A nanobody against a bacterial N-acetyltransferase, change by change

The target is ribosomal-protein-alanine N-acetyltransferase, from Bacteria; the sequence shown may be a single domain of it: MVIRETERLVLRELAPGDAVELFRIYSDPEVMRFMGAGPVSVEQERAGIESHIQNSYARHGYGLWGVVERESGTLIGRCGLLSCELHARAETEISYLLDRPYWRQGYASEACRAIMSMAFDELRLPRLLAFVAPANVASRRVAERLGCRQIGEAQYKQFGVVELFEGLRVEG

The first template is this nanobody, numbered sequentially along the chain rather than by an antibody scheme: QVQLVESGGGLVQPGRSLRLSCAASGYIYGYDSEAWYRQAPGKQRELVASISRFDDTKYADSVKGRFTISRDNGKNTVYLQMNSLKPEDTAVYYCNVKDTDYWGQGTQVTVSS

Folding the sequences together gives this model.
């Protein structure tokens, strides 16, 4: 199901067949540098997508969506919303991951901006959080271009302390 | 497929300790928190403790100060240290990835003289 279209992108629900391309993308150590462990096989990725459809899309009406380059039809990554809990409160994280050839071309900001618009206008979420490793300059820049502001830090599993960004519905 | 395997249950005397382990295998997109639940015969399943990916913990009032939840991210394992066990702690203990239908099969803890 198509979630959003932008100038260069189609954001759509993942399907089990996307596992082949996502597994290839996750196999790049630079792409996964600031991420947790990825899948170890296409079959594990397919099972992960099937679980995500049931446990996030069906349960919440949101999740990680496929980022497709409109002109080529190529799946270039995934971007979306994840439920989370911080300081005993339900929150929603915005997260993205793109294949390396598509970095530094504004695709992450383009996808995330469309997702933020949907989160605030349609899902009526009160805010979004982003978690950025201190060394991840690129993700910090994306958060800043989206108008998010750093509101503190959080301890985050094997990554240690991460920068905590907050995105709010617009006012300038 | 995600699998959660509990271990460490058993029969112990009141006042003793047990440490439960929950080893997760498989791959889950974006899960946040893991939890221990327990269910005694004829009772509803109840939350015992949870730990978020940010190490925020919650405990049921009945176990506060006696039970500790922790995580070893290197082993993809969550633990429940249960000290000062009481007969009312007798139950099957389950681990769960919160907000999902992923549950372990459970491990029995029996506390009796």
């Amino acid at each position: 199901m198509v979630i959003r279209e932008t100038e260069r992108l189609v954001l759509r629900e993942l399907a089990p067949g996307d596992a082949v391309e996502l597994f290839r993308i996750y196999s790049d150590p630079e792409v996964m540098r600031f991420m947790g462990a990825g899948p170890v096989s296409v079959e594990q990725e397919r099972a992960g997508i099937e679980s995500h459809i049931q446990n996030s899309y069906a349960r919440h009406g949101y999740g990680l969506w496929g980022v497709v380059e409109r002109e080529s039809g190529t799946l270039i990554g995934r971007c979306g919303l994840l439920s989370c809990e911080l300081h005993a409160r339900a929150e929603t994280e915005i997260s993205y991951l793109l294949d390396r050839p598509y970095w530094r071309q504004g695709y992450a900001s383009e996808a995330c901006r469309a997702i933020m618009s949907m989160a605030f206008d349609e899902l009526r979420l009160p805010r979004l959080l982003a978690f950025v490793a201190p060394a991840n300059v690129a993700s910090r820049r994306v958060a800043e271009r989206l108008g998010c502001r750093q509101i503190g830090e959080a301890q985050y599993k094997q990554f240690g302390v991460v920068e905590l960004f907050e995105g709010l519905r617009v006012e300038g | 497929q995600v699998q959660l395997v509990e271990s460490g249950g058993g029969l112990v005397q009141p006042g003793r300790s047990l440490r439960l382990s929950c080893a997760a295998s498989g791959y889950i997109y974006g899960y946040d928190s893991e939890a221990w639940y327990r269910q005694a015969p004829g009772k509803q399943r109840e939350l015992v403790a949870s730990i978020s990916r940010f190490d925020d913990t919650k405990y049921a009032d009945s176990v506060k100060g006696r039970f500790t939840i922790s995580r070893d991210n290197g082993k993809n394992t969550v633990y429940l240290q249960m000290n000062s066990l009481k007969p009312e702690d007798t139950a099957v203990y389950y681990c769960n990835v919160k907000d999902t239908d992923y549950w372990g099969q459970g491990t029995q803890v029996t506390v009796s003289s």

Nothing here was measured in a laboratory: the structures and every effect on binding are a model's predictions.

Would Y29F disrupt binding to the target?

Yes, binding is predicted to be disrupted, and by a large margin. Position 29 lies in CDR1, where the template's Y29 hydrogen-bonds to the target's E45 and packs against E45, G48, I49, H52 and L64. Phenylalanine keeps the aromatic ring but loses the hydroxyl, so it can't make that side-chain hydrogen bond. This is probably part of the cost. The model settles on no trustworthy pose for the variant, so its new contacts can't be read. The template keeps Y29.

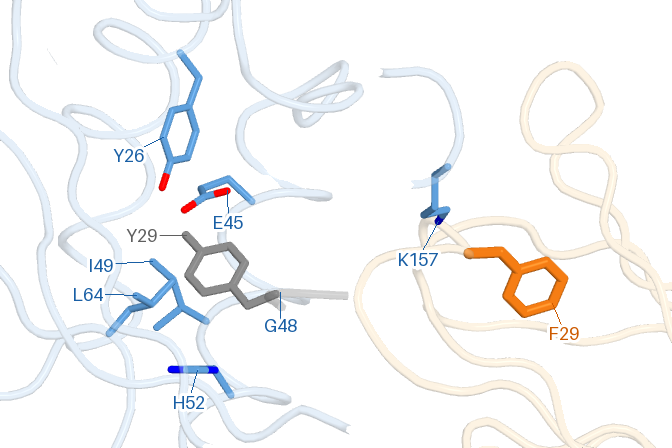
Y29F laid onto the template's pose, with the old side chain gray, the new one orange and target residues, including E45, I49, H52 and L64, in blue. Each close-up shows one of several predicted models, with close polar atoms joined by dashes; the text counts only contacts that most of the models share.

Rate R53Q as positive, negative, or null for affinity.

Null, most likely: the predicted affinity is about the same. R53 is in CDR2, where it forms a salt bridge with the target's E93, hydrogen-bonds to Y156 and packs on Y156 and K157. Its backbone also pairs with the backbone of K157. Q53 keeps the packing and the backbone pairing but loses the salt bridge and the hydrogen bond to Y156. The arginine's charge therefore seems to contribute little overall, perhaps because the target's positive K157 is also close by. The template stays as it was, with R53.

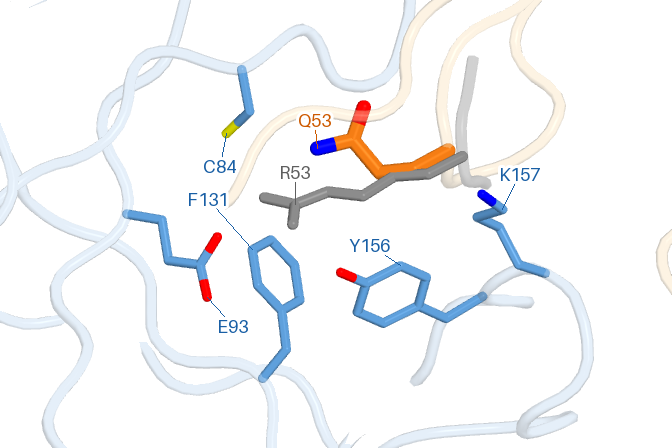
R53Q beside the target's C84, E93, F131, Y156 and K157.

Estimate whether K58R improves, impairs, or maintains binding.

It likely maintains binding, with a predicted strength about equal to the template's. K58, in CDR2, forms a salt bridge with the target's E85 and packs against A88. R58 does both of the same things. Lysine and arginine are both long and positively charged, so either would be expected to satisfy the acidic E85. The change isn't carried forward.

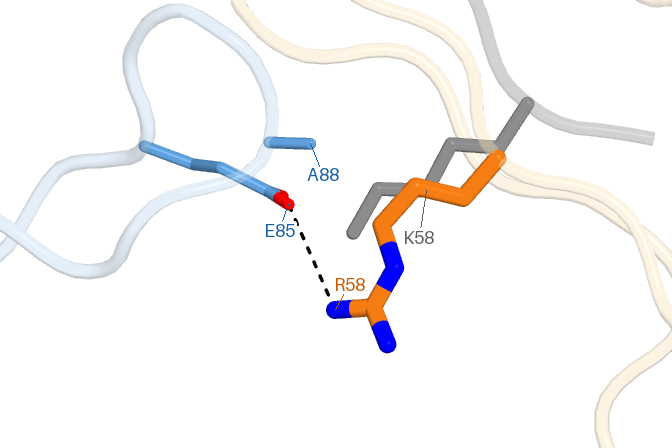
K58R beside the target's E85 and A88.

If it isn't too much trouble, could you let me know whether Y29F, Y31I and S52N together are likely to hurt the interaction with the target?

Yes, they likely hurt it, and the predicted loss is large. Y29 and Y31 are in CDR1 and S52 is in CDR2. In the template, Y29 has the hydrogen bond to the target's E45 and the broad packing around it, while Y31 only grazes K157 and S52 only grazes E85. No reliable pose emerges for the variant, so none of the three new side chains can be assigned contacts. Y29F alone is already predicted to be very damaging, which may be enough to account for this result. What Y31I and S52N add can't be separated out. The template is unchanged.

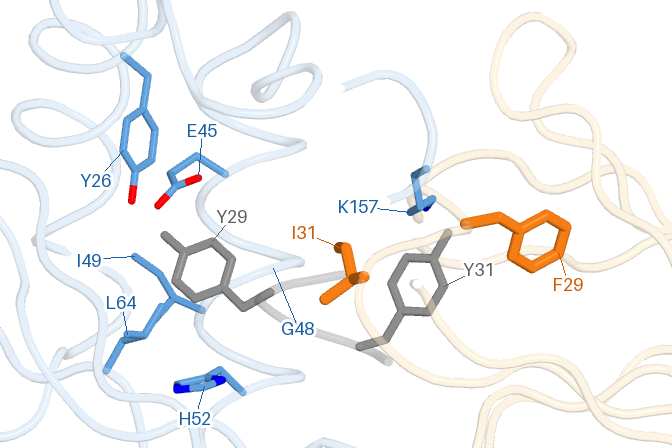
Y29F and Y31I laid onto the template's pose, near the target's Y26, E45, I49, H52, L64 and K157.

Is the combination F54Y, K98R and T100S something I'd regret ordering, binding-wise?

Probably; binding is predicted to get much worse. F54, in CDR2, packs against the target's E85, L86, F131 and Y156. In CDR3, K98 forms a salt bridge with E85 and T100 packs on N55. On paper these are mild swaps: one added hydroxyl, one positive charge for another, and one slightly smaller polar residue. The model nevertheless finds no dependable pose, so there are no new contacts to compare, and the three changes can't be told apart here. None of them enters the template.

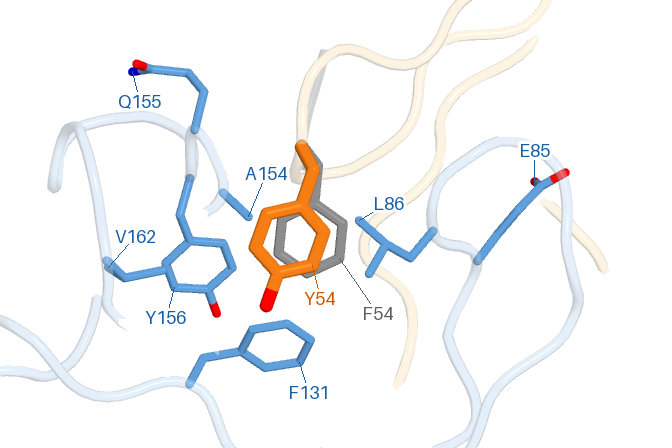
F54Y laid onto the template's pose, near the target's E85, L86, F131, A154, Q155, Y156 and V162.

Should I expect R53S to leave binding to the target intact, or change it?

Change it, for the better, according to the prediction. At this CDR2 position, S53 gives up arginine's salt bridge with the target's E93 and its hydrogen bond to Y156. It still packs on Y156 and K157, and its backbone still pairs with K157. Glutamine lost the same two interactions without any predicted gain, so removing the charge isn't the whole story. Serine's smaller size may suit the spot better. S53 is carried forward into the template.

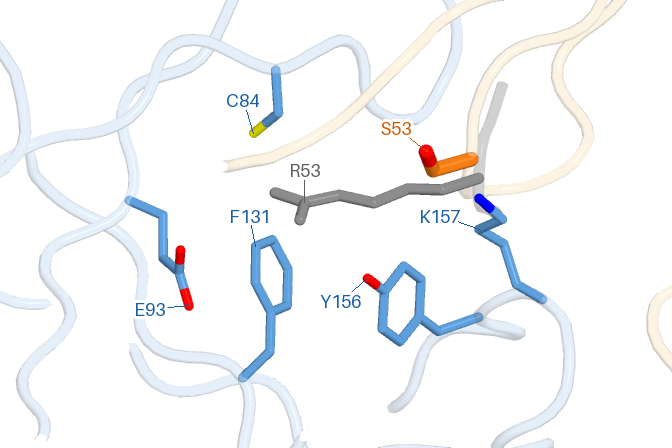
R53S beside the target's C84, E93, F131, Y156 and K157.

Would Y31D, D32N and D56E together disrupt binding to the target?

No, they are predicted to enhance it. In the current template, Y31 in CDR1 packs on the target's L82, C84, E93, F131 and Y156 and hydrogen-bonds to E93, while its neighbor D32 forms a salt bridge with K157. In the variant, D31 takes over the salt bridge with K157 and hydrogen-bonds to Y156, though it also sits near the like-charged E93. N32 merely grazes S83. In CDR2, E56 keeps D56's packing on L86 and H87 and its hydrogen bond to the backbone of H87, and adds one to the side chain of H87. Elsewhere, the binder's S33 gains a hydrogen bond to E85, and its R71 no longer sits near the like-charged K157. Acidic side chains do suit the basic K157, but the three changes arrive together and none can claim the gain. All three join the template.

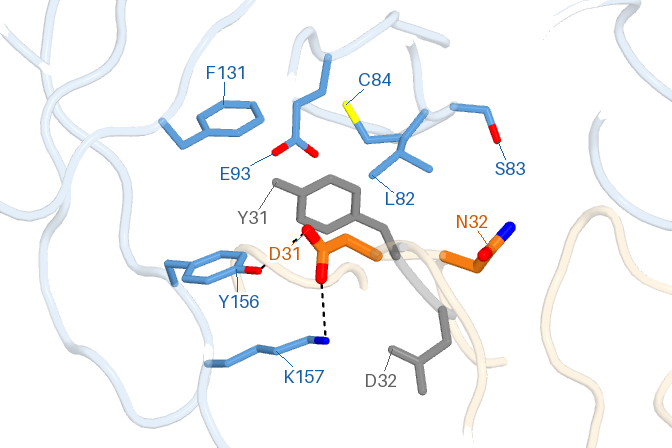
Y31D and D32N among the target's L82, S83, C84, E93, F131, Y156 and K157.

Rate Y102I as positive, negative, or null for affinity.

Positive, most likely: the model predicts better binding. Y102, in CDR3, hydrogen-bonds to the target's S51 and packs on it. I102 makes only slight contact with S51 and N55, so the interface appears to lose something here. The contacts don't explain the improvement. I102 is carried forward into the template all the same.

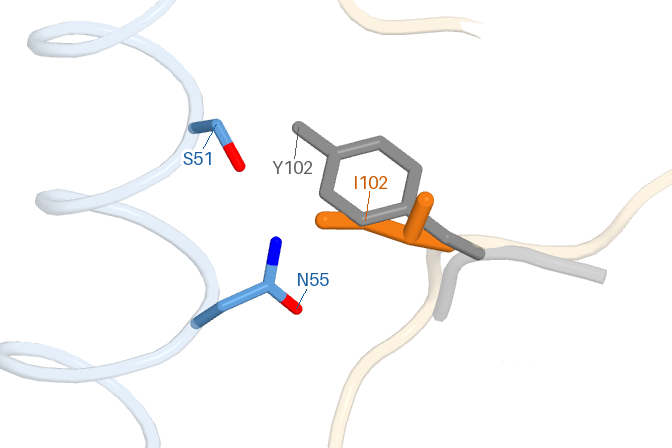
Y102I beside the target's S51 and N55.

Estimate whether G26S, S53D and F54Y together improve, impair, or maintain binding.

They likely impair it, with a large predicted loss. G26, in CDR1, only brushes the target's Q44, whereas S26 packs on it. In CDR2, D53 keeps the backbone pairing with K157 and packs on K157, but no longer on Y156. Y54 retains E85, L86, F131 and Y156 but loses the packing that F54 had on C84 and Q155. Nearby, the binder's S25 gains a backbone hydrogen bond to Q44, and Y27 trades its packing on Q44 for a hydrogen bond to E45. The new polar contacts evidently don't compensate, and the bundle doesn't show which change does the harm. The template is kept.

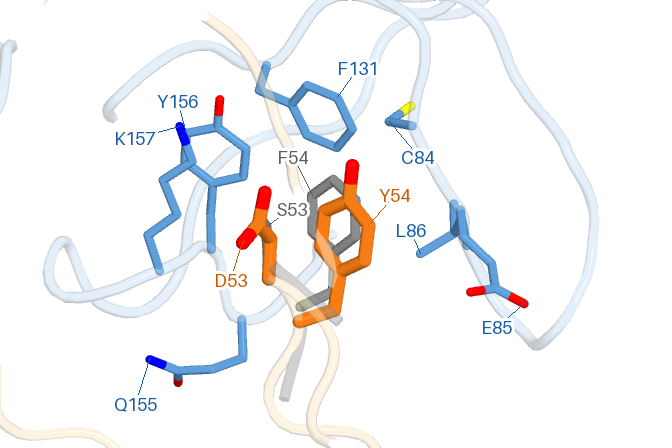
F54Y and S53D near the target's C84, E85, L86, F131, Q155, Y156 and K157.

If it isn't too much trouble, could you let me know whether F54Y, on its own, is likely to hurt the interaction with the target?

Yes, it likely hurts it; predicted binding is worse. The template's F54 packs on the target's C84, E85, L86, F131, Q155 and Y156. Y54 keeps C84, L86, F131 and Y156, adds A154 and gains a hydrogen bond to E93, but loses its packing on E85 and Q155. The extra hydroxyl probably suits this largely hydrophobic and aromatic patch less well than a plain ring, even with a new hydrogen bond. F54 stays in the template.

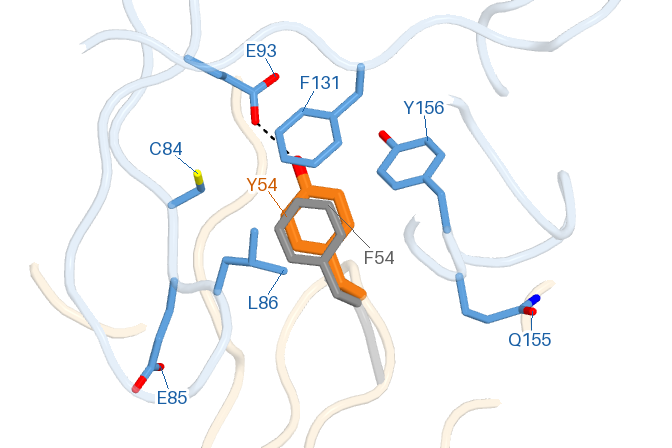
F54Y near the target's C84, E85, L86, E93, F131, Q155 and Y156.

Is E56W something I'd regret ordering, binding-wise?

Probably; binding is predicted to get far worse. In CDR2, the template's E56 packs on the target's L86 and H87 and hydrogen-bonds to both the backbone and the side chain of H87. W56 packs on H87 and A88, with neither hydrogen bond. The binder's Y29 gains packing on E45, while F54 loses its packing on Q155. A large, uncharged ring probably can't replace what the acidic side chain offers H87. The template retains E56.

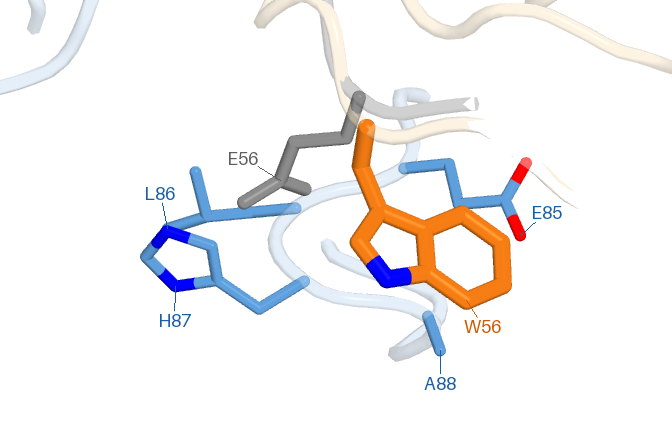
E56W beside the target's E85, L86, H87 and A88.

Should I expect T100I to leave binding to the target intact, or change it?

Change it, for the worse, by the model's estimate. T100 in CDR3 packs on the target's N55, and so does I100, so the direct contact looks the same. Isoleucine does lose threonine's hydroxyl, which may make it a poorer neighbor for the polar N55. Further away, the binder's Q1 and V2 pick up contacts with E50, Q54 and A47, while Y27 loses Q44, F54 loses C84 and E56 loses L86. The template keeps T100.

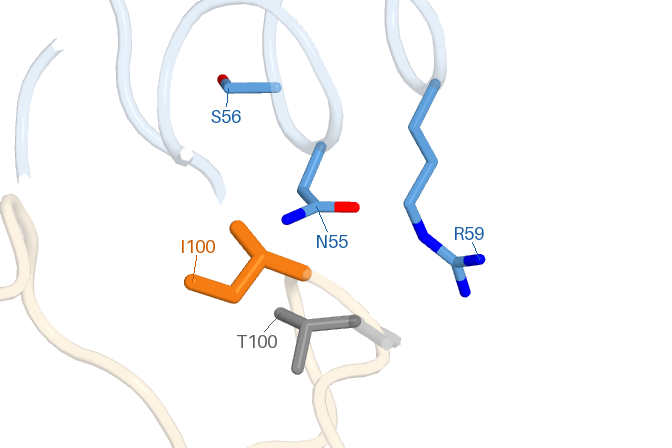
T100I beside the target's N55, S56 and R59.

Would Y29L disrupt binding to the target?

Yes, a large disruption is predicted. The template's Y29 now hydrogen-bonds to the target's Y26 and E45 and packs on Y26, G48, I49, H52 and L64. L29 packs only on G48 and H52. The binder's S33 also loses its hydrogen bond to E85, and F54 gives up C84 and E85 while gaining A154. Leucine has neither the ring nor the hydroxyl, and Y29F showed a large predicted loss even with the ring kept. The tyrosine remains in the template.

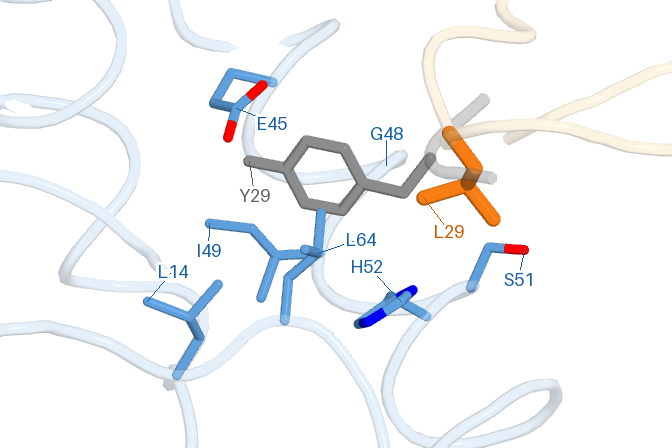
Y29L near the target's L14, E45, G48, I49, S51, H52 and L64.

Rate G30A as positive, negative, or null for affinity.

Null, most likely, with predicted binding about the same. G30, in CDR1, lightly touches the target's L82 and K157; A30 touches only K157. The binder's V2 gains packing on A47 and S51, and Y29 gains a backbone hydrogen bond to H52, while K98 loses its salt bridge with E85. A single added methyl group at a lightly used position would be expected to matter little. The template keeps its glycine.

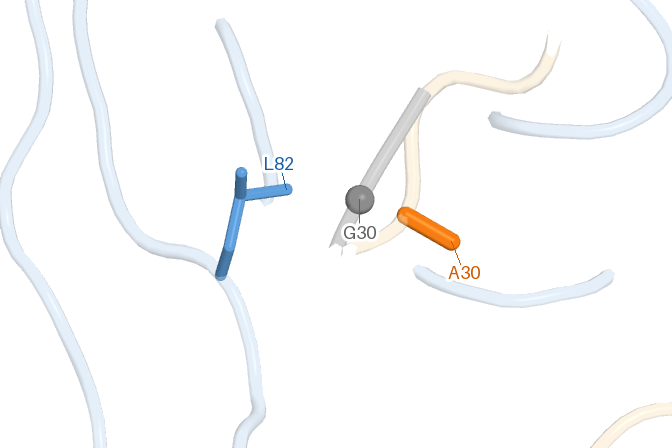
G30A beside the target's L82.

Estimate whether G30M improves, impairs, or maintains binding.

It likely maintains binding, which is predicted to be about as strong as the template's. M30 is much larger than glycine and packs on the target's N55 instead of brushing L82 and K157. The binder's V2 again gains A47 and S51, and Y29 gains packing on E45. These extra contacts bring no predicted benefit, so the position seems tolerant of size but not a source of affinity. G30 stays.

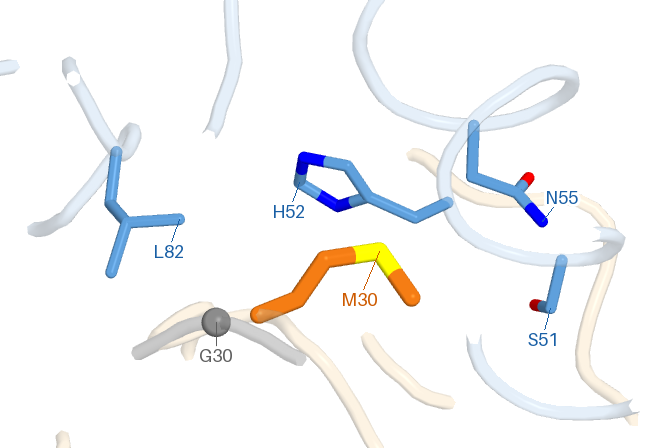
G30M beside the target's S51, H52, N55 and L82.

The best design overall is therefore the template that carries R53S, Y31D, D32N, D56E and Y102I, and it is predicted to bind far better than the starting nanobody: QVQLVESGGGLVQPGRSLRLSCAASGYIYGDNSEAWYRQAPGKQRELVASISSFDETKYADSVKGRFTISRDNGKNTVYLQMNSLKPEDTAVYYCNVKDTDIWGQGTQVTVSS

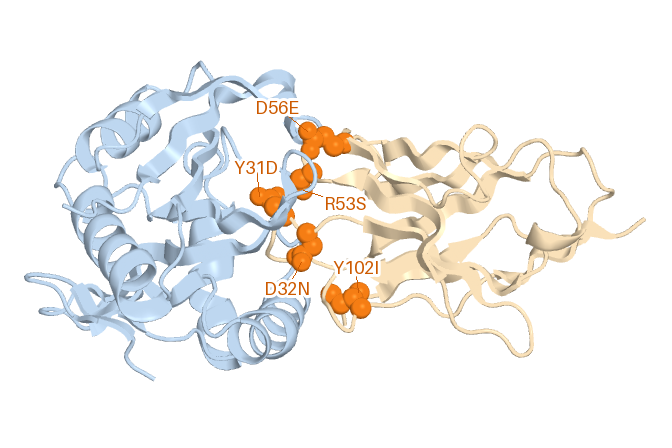
The whole final complex, with the target pale blue, the binder pale orange and the side chains that differ from the start shown as orange spheres.

What does this target want from a binder? The predictions most clearly favor a tyrosine at position 29, where both the ring and the hydroxyl seem to matter beside the target's Y26, E45, I49 and H52. They also favor a plain phenylalanine at 54, set among L86, F131 and Y156, and an acidic side chain at 56 to hydrogen-bond with H87; a bulky tryptophan there is best avoided. Position 58 needs a positive charge facing E85, and lysine or arginine will do. At 53, small and uncharged looks best: serine is favored over arginine and glutamine, while aspartate appears only in a losing combination. Aspartate at 31, facing K157, belongs to a winning set, but its own share is unknown, as is that of N32. In CDR3, threonine is preferred to isoleucine at 100, and isoleucine to tyrosine at 102, for reasons the contacts leave open. Position 30 accepts small or large side chains without predicted gain. More contacts, or a new hydrogen bond, don't by themselves promise a better predicted binder.